The surface this antibody covers on YsaB, an uncharacterized lipoprotein from Escherichia coli O157:H7, is mostly helical, with leucines set among charged side chains and loops at its edges.

The target sequence: CSTPSPVQKAQRVKVDPLRSLNMEALCKDQAAKRYNTGEQKIDVTAFEQFQGSYEMRGYTFRKEQFVCSFDADGHFLHLSMR

The starting antibody Fv: VH: QVQLQESGPGLVKPSETLSLTCTVSGFSSSSPNLHWVRQAPGKGLEWLGVINRSGTEVYNTPFTSRLTISVDTSKNQFSLKLSSVTAADTAVYYCARGRNLALQHWGQGTLVTVSS VL: EIVLTQSPDFQSVTPKEKVTITCRASQSWNSDNHWYQQKPDQSPKLLIKHVSITQSGIPSRFSGSGSGTDFTLTINSLEAEDAATYYCQQYNSNEITFGQGTKLEIK

Numbering runs sequentially along each chain, not by an antibody scheme. H: and L: mark the binder's heavy and light chains, and target residues have no prefix. All structures and outcomes here are computed predictions, so real binding may differ.

At the start, H:Trp47, H:Val58 and H:Leu101 gather around Leu18, while the second heavy-chain loop, CDR-H2, covers Leu21. H:Arg99 forms a salt bridge with Asp29. Each round edits the best design so far, called the template.

The first round puts arginine in place of H:Ser29, tyrosine in place of H:Asn33 and methionine in place of L:Ser93. Predicted affinity is far lower. H:Asn33 and L:Ser93 originally hydrogen-bond to the backbones of Leu21 and Leu18, respectively, and H:Ser29 grazes Glu39. Larger side chains may crowd this fit, but the variant cannot be placed reliably on the target, so the cause is uncertain. The template stays.

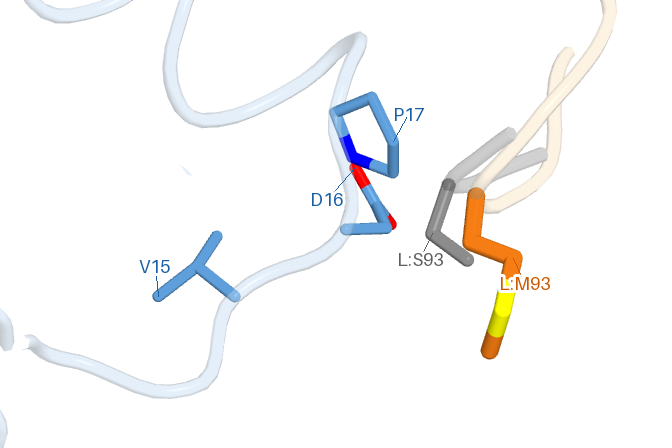
Methionine in place of L:Ser93 near Val15, Asp16 and Pro17, with the old side chain gray, the new one orange and target residues blue. Only one of the repeated predictions is pictured each time, with dashes for its possible hydrogen bonds; the discussion ignores those that don't recur across predictions.

Next come lysine in place of H:Arg99 and glycine in place of L:Ser93. Predicted binding is about the same, and neither is kept. Lysine preserves the salt bridge to Asp29. Glycine gives up contact with Asp16 but retains the backbone hydrogen bond to Leu18, which needs no side chain. Several heavy-chain contacts with Leu21 also disappear.

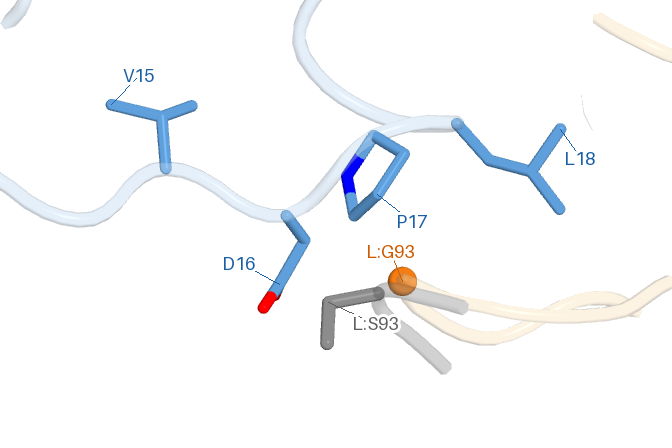
Glycine in place of L:Ser93, beside Asp16, Pro17 and Leu18.

Round three tries threonine in place of L:Ile53 and proline in place of L:Glu95. The pair is predicted to improve binding and enters the template. Neither new residue steadily touches the target, but contacts shift along CDR-L3: L:Ser93 releases Asp16 and Leu18, the backbone of L:Asn94 bonds to Asp16, and L:Ile96 settles against Leu18. Proline may favor a useful loop shape, though its effect cannot be separated from threonine's.

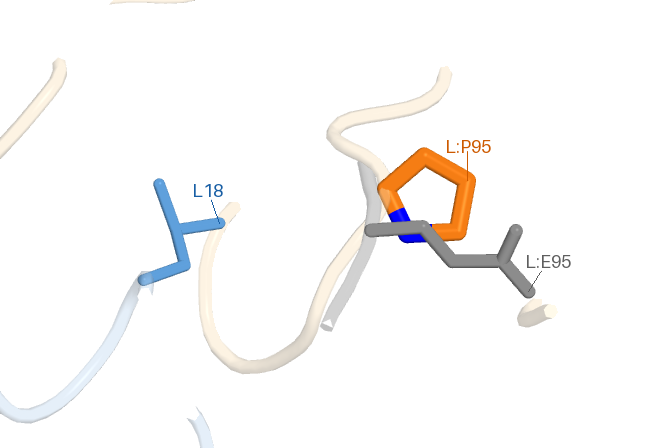
Proline in place of L:Glu95, shown with Leu18.

With threonine in place of H:Ser31 and serine in place of L:Asn94, the design is predicted to bind more weakly. L:Ser94 keeps the backbone bond to Asp16 and adds contact with Leu18, but H:Thr31 loses the backbone bond to Glu39. H:Asn33 and H:Val50 also come away from Leu21. These losses may outweigh new contacts elsewhere, and both edits are dropped.

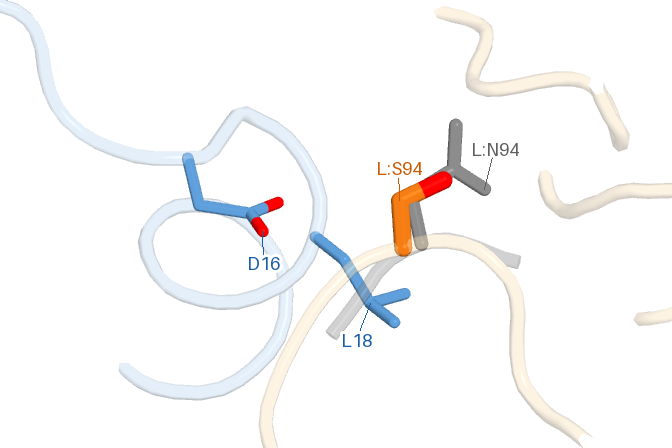
Serine in place of L:Asn94, next to Asp16 and Leu18.

The fifth round brings phenylalanine in place of H:Val50 and leucine in place of H:Asn100. The predicted effect is strongly negative, so the template stands. Valine rests on Leu21, and asparagine lightly touches Asn22 and Leu26. An aromatic ring may not fit the valine's space, or leucine may suit polar Asn22 poorly; no dependable bound structure emerges to settle the question.

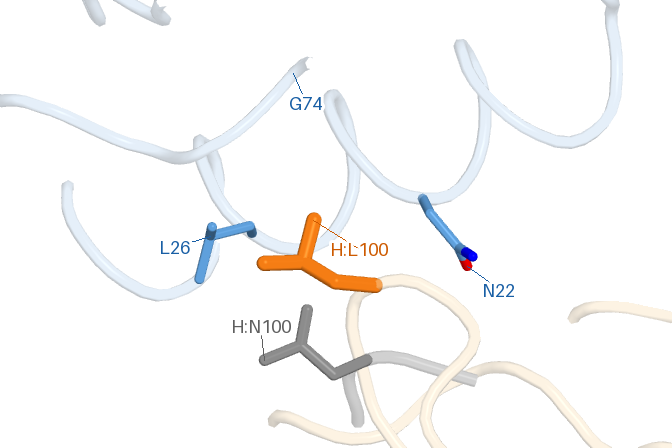
Leucine in place of H:Asn100, with Asn22, Leu26 and Gly74.

Serine in place of L:Tyr91 and glycine in place of L:Ser93, both in CDR-L3, are together predicted to strengthen binding. Both carry forward. The tyrosine's faint contacts with Leu18 and Asn22 vanish, glycine skims Arg19 as well as Asp16 and Leu18, and H:Asn52 returns to Leu21. Less bulk may let the antibody seat better. The same glycine brought no gain in round two, so any benefit from it may depend on its neighbors.

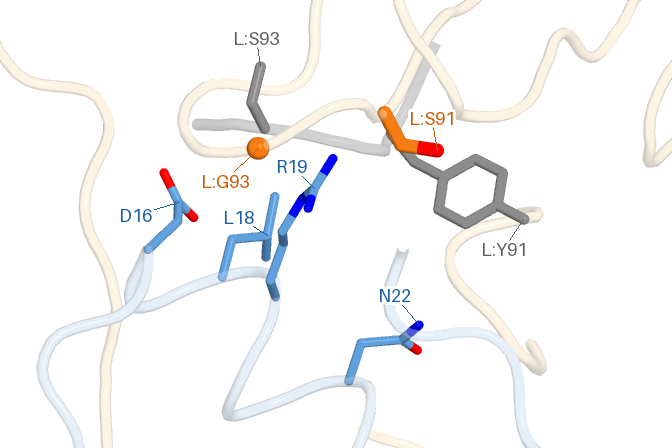
Serine in place of L:Tyr91 and glycine in place of L:Ser93, near Asp16, Leu18, Arg19 and Asn22.

Round seven combines leucine in place of H:Asn33, lysine in place of H:Ser54 and tryptophan in place of L:Asp32. Predicted affinity is slightly higher, and all three join the template. Where asparagine touched only Leu21, leucine spans Leu21, Asn22 and Ala25, a plausible match for this largely nonpolar patch. Lysine forms a salt bridge with Glu24, though it sits near the like charge of Lys28, which serine merely brushed. Tryptophan reaches a loop that aspartate did not, bonding to the Asp73 backbone and lying against Gly74 and His75.

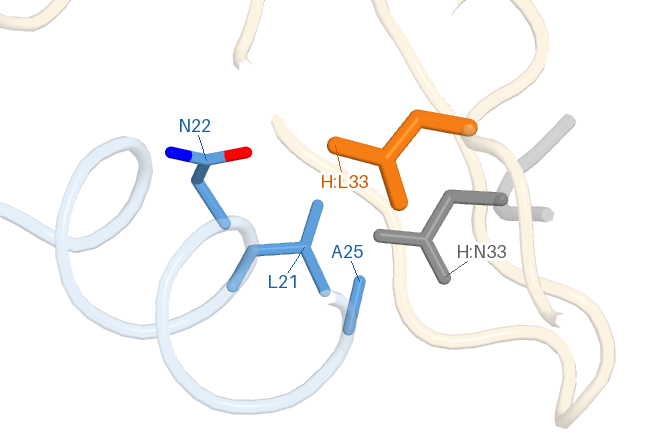
Leucine in place of H:Asn33, with Leu21, Asn22 and Ala25.

In CDR-H1, arginine in place of H:Pro32 and tyrosine in place of H:Leu34 leave predicted binding essentially unchanged and are not adopted. Neither position holds a steady target contact before or after. Nearby serines gain hydrogen bonds to Asp29 and Glu39, perhaps offsetting the loss of the Glu24 salt bridge and of H:Val50's contact with Leu21.

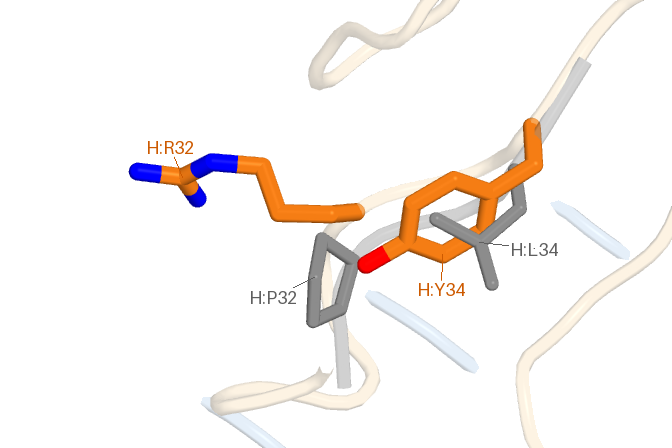
Arginine in place of H:Pro32 and tyrosine in place of H:Leu34, with no target residue close enough to draw.

The ninth round tests tyrosine in place of H:Ser31 and glutamate in place of H:Leu33. This is predicted to impair binding severely, and both are discarded. Serine's hydrogen bond to Glu39 and leucine's packing on the helix are gone, and the antibody shifts, leaving neither new residue in steady contact. Burying a charge against Leu21 and Ala25 is probably costly, although the bulky tyrosine could also be responsible.

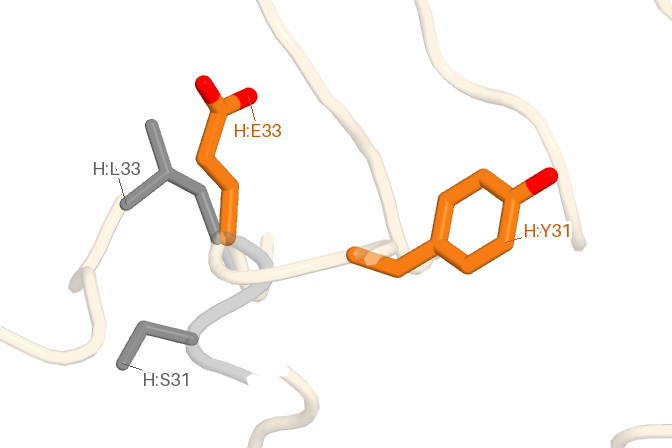
Tyrosine in place of H:Ser31 and glutamate in place of H:Leu33, with the old binder overlaid on the new pose and no target residue near enough to show.

Then come isoleucine in place of H:Thr56, histidine in place of L:Gln55 and glycine in place of L:Asn92. The predicted effect is neutral, leaving the template as it is. Isoleucine covers Leu21 as threonine did, and histidine, like glutamine, stays off the target. Glycine loses asparagine's hydrogen bonds to Arg19, and the salt bridges to Glu24 and Asp29 lapse. New contacts from H:Arg53 to Glu39 and Gln40 may compensate.

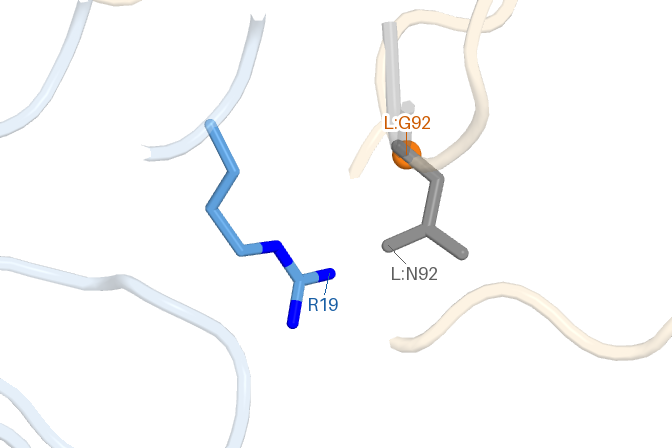
Glycine in place of L:Asn92, beside Arg19.

Round eleven uses threonine in place of H:Ser31, lysine in place of H:Arg99 and leucine in place of L:Asn33. Predicted affinity holds level, and none is retained. The heavy-chain edits conserve their chemistry: threonine hydrogen-bonds to Glu39, unlike in round four, and lysine pairs with Asp29. The light-chain position has no steady contact either way.

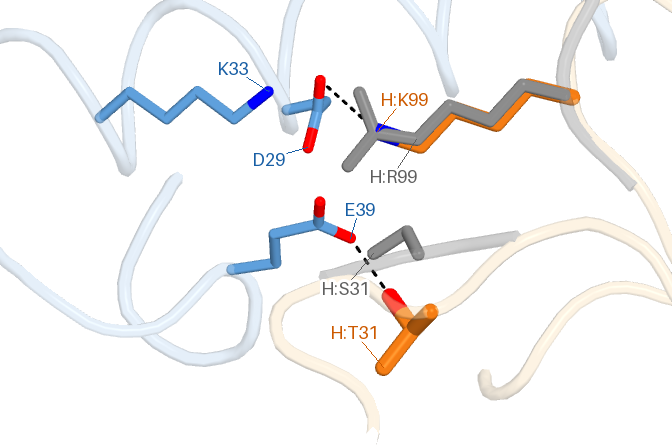
Threonine in place of H:Ser31 and lysine in place of H:Arg99, with Asp29, Lys33 and Glu39.

Threonine in place of L:Asn30, paired with glycine in place of L:Asn92, makes little difference to predicted binding, so the template remains. The asparagines' hydrogen bonds to Asp73 and Arg19 disappear, while L:Trp29 comes to rest on Arg19. Such bonds may add little because water can satisfy the same groups.

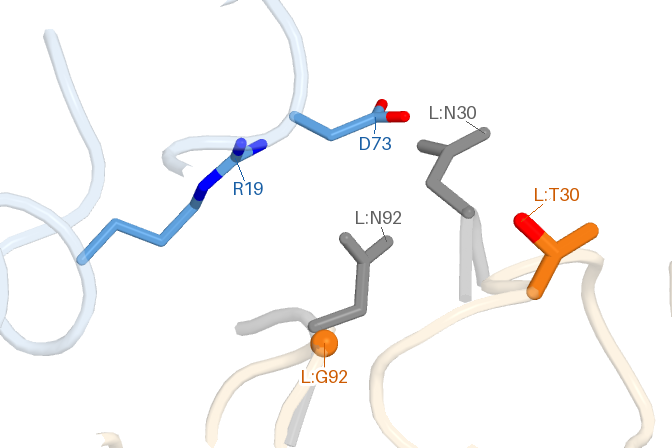
Threonine in place of L:Asn30 and glycine in place of L:Asn92, near Arg19 and Asp73.

Round thirteen puts asparagine in place of H:Arg99 and lysine in place of L:Asn94. The variant is predicted to bind about as tightly and is set aside. Lysine keeps the backbone bond to Asp16. Asparagine loses the Asp29 salt bridge but also removes a positive charge near Lys33, so lost attraction and relieved repulsion may roughly cancel.

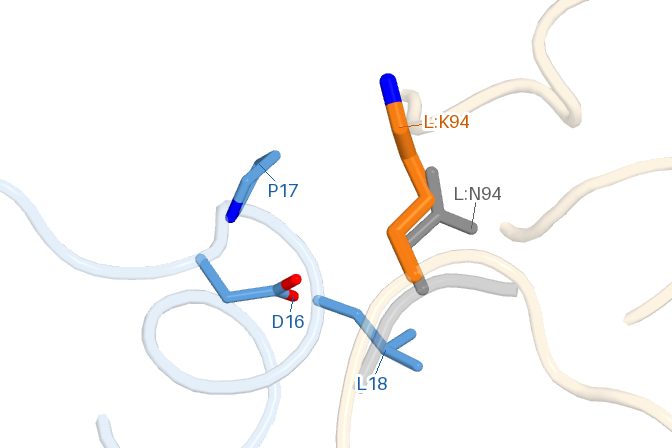
Lysine in place of L:Asn94, alongside Asp16, Pro17 and Leu18.

With glycine in place of L:Asn92 and serine in place of L:Asn94, predicted affinity hardly moves, and the template is unchanged. The side-chain bond to Arg19 goes, but both positions keep their backbone bonds, to Arg19 and Asp16 respectively. That may explain why smaller residues are tolerated here.

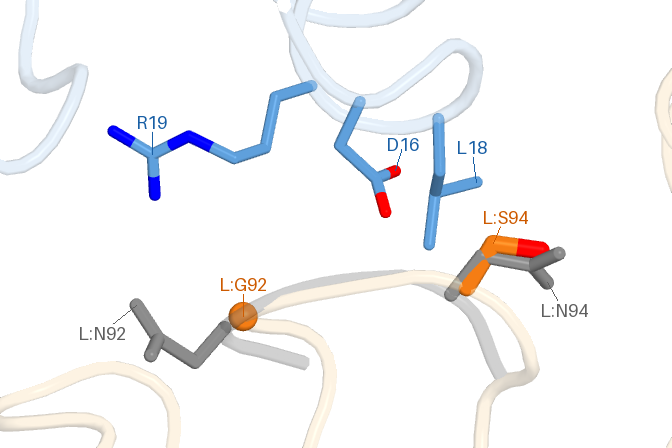
Glycine in place of L:Asn92 and serine in place of L:Asn94, with Asp16, Leu18 and Arg19.

Round fifteen introduces glutamate in place of H:Arg99, serine in place of L:Trp32 and glutamine in place of L:Gly93. No clear change in binding is predicted, and none carries forward. Glutamate trades the Asp29 salt bridge for a like-charge encounter, serine loses tryptophan's hold on the Asp73 loop, and glutamine touches as lightly as glycine. CDR-H1 gains contacts with Ala25, Asp29 and Glu39, but these do not fully explain the tolerance.

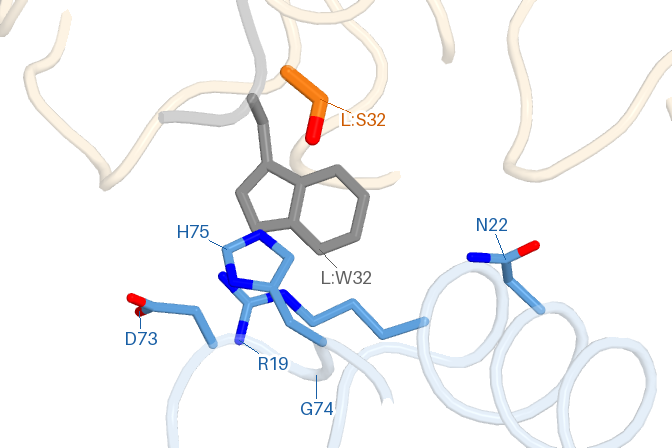
Serine in place of L:Trp32, shown with Asp73, Gly74 and His75.

Glutamine in place of H:Ser30 and arginine in place of L:Asn30 give much the same predicted affinity and are not kept. Glutamine, like serine, only grazes the target. Arginine replaces a hydrogen bond to Asp73 with a salt bridge and bonds to the Ala72 backbone. Its closeness to positive Arg19, along with the loss of the Glu24 salt bridge, may offset those gains.

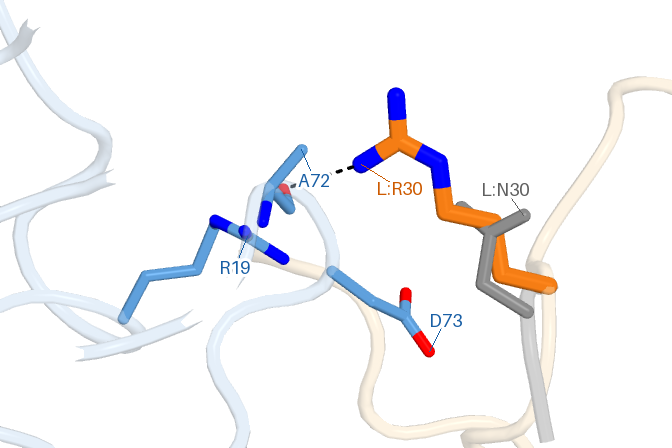
Arginine in place of L:Asn30, among Arg19, Ala72 and Asp73.

The best design overall is the template from round seven: VH: QVQLQESGPGLVKPSETLSLTCTVSGFSSSSPLLHWVRQAPGKGLEWLGVINRKGTEVYNTPFTSRLTISVDTSKNQFSLKLSSVTAADTAVYYCARGRNLALQHWGQGTLVTVSS VL: EIVLTQSPDFQSVTPKEKVTITCRASQSWNSWNHWYQQKPDQSPKLLIKHVSTTQSGIPSRFSGSGSGTDFTLTINSLEAEDAATYYCQQSNGNPITFGQGTKLEIK

It carries H:Leu33, H:Lys54, L:Trp32, L:Thr53, L:Ser91, L:Gly93 and L:Pro95. It is predicted to bind far more tightly than the starting antibody, with moderate confidence in the modelled interface.

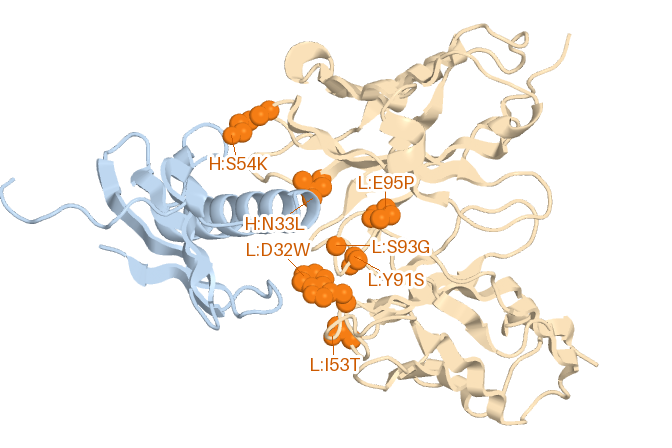
The whole final complex, with the target pale blue, the binder pale orange and side chains that differ from the start as orange spheres.

Against this target, the predictions favor close, largely nonpolar packing around Leu18 and Leu21. H:Trp47, H:Val58, H:Leu101 and L:Ile96 surround the first, while H:Leu33, H:Val50, H:Asn52 and H:Thr56 cover the second. They also favor a CDR-L3 with little bulk, containing L:Ser91, L:Gly93 and L:Pro95, although no edit was tested alone. A small hydrogen-bonding residue such as H:Ser31 appears to suit Glu39.

The rim looks more forgiving. Salt bridges to Glu24 and Asp29, hydrogen bonds to Arg19 and tryptophan's contacts with the Asp73 loop each disappear in variants of similar predicted affinity. What the predictions argue against is aromatic bulk or charge facing Leu21: every large drop includes such a replacement at heavy-chain position 33 or 50, always alongside other edits, so modest aliphatic side chains look the safest choice there.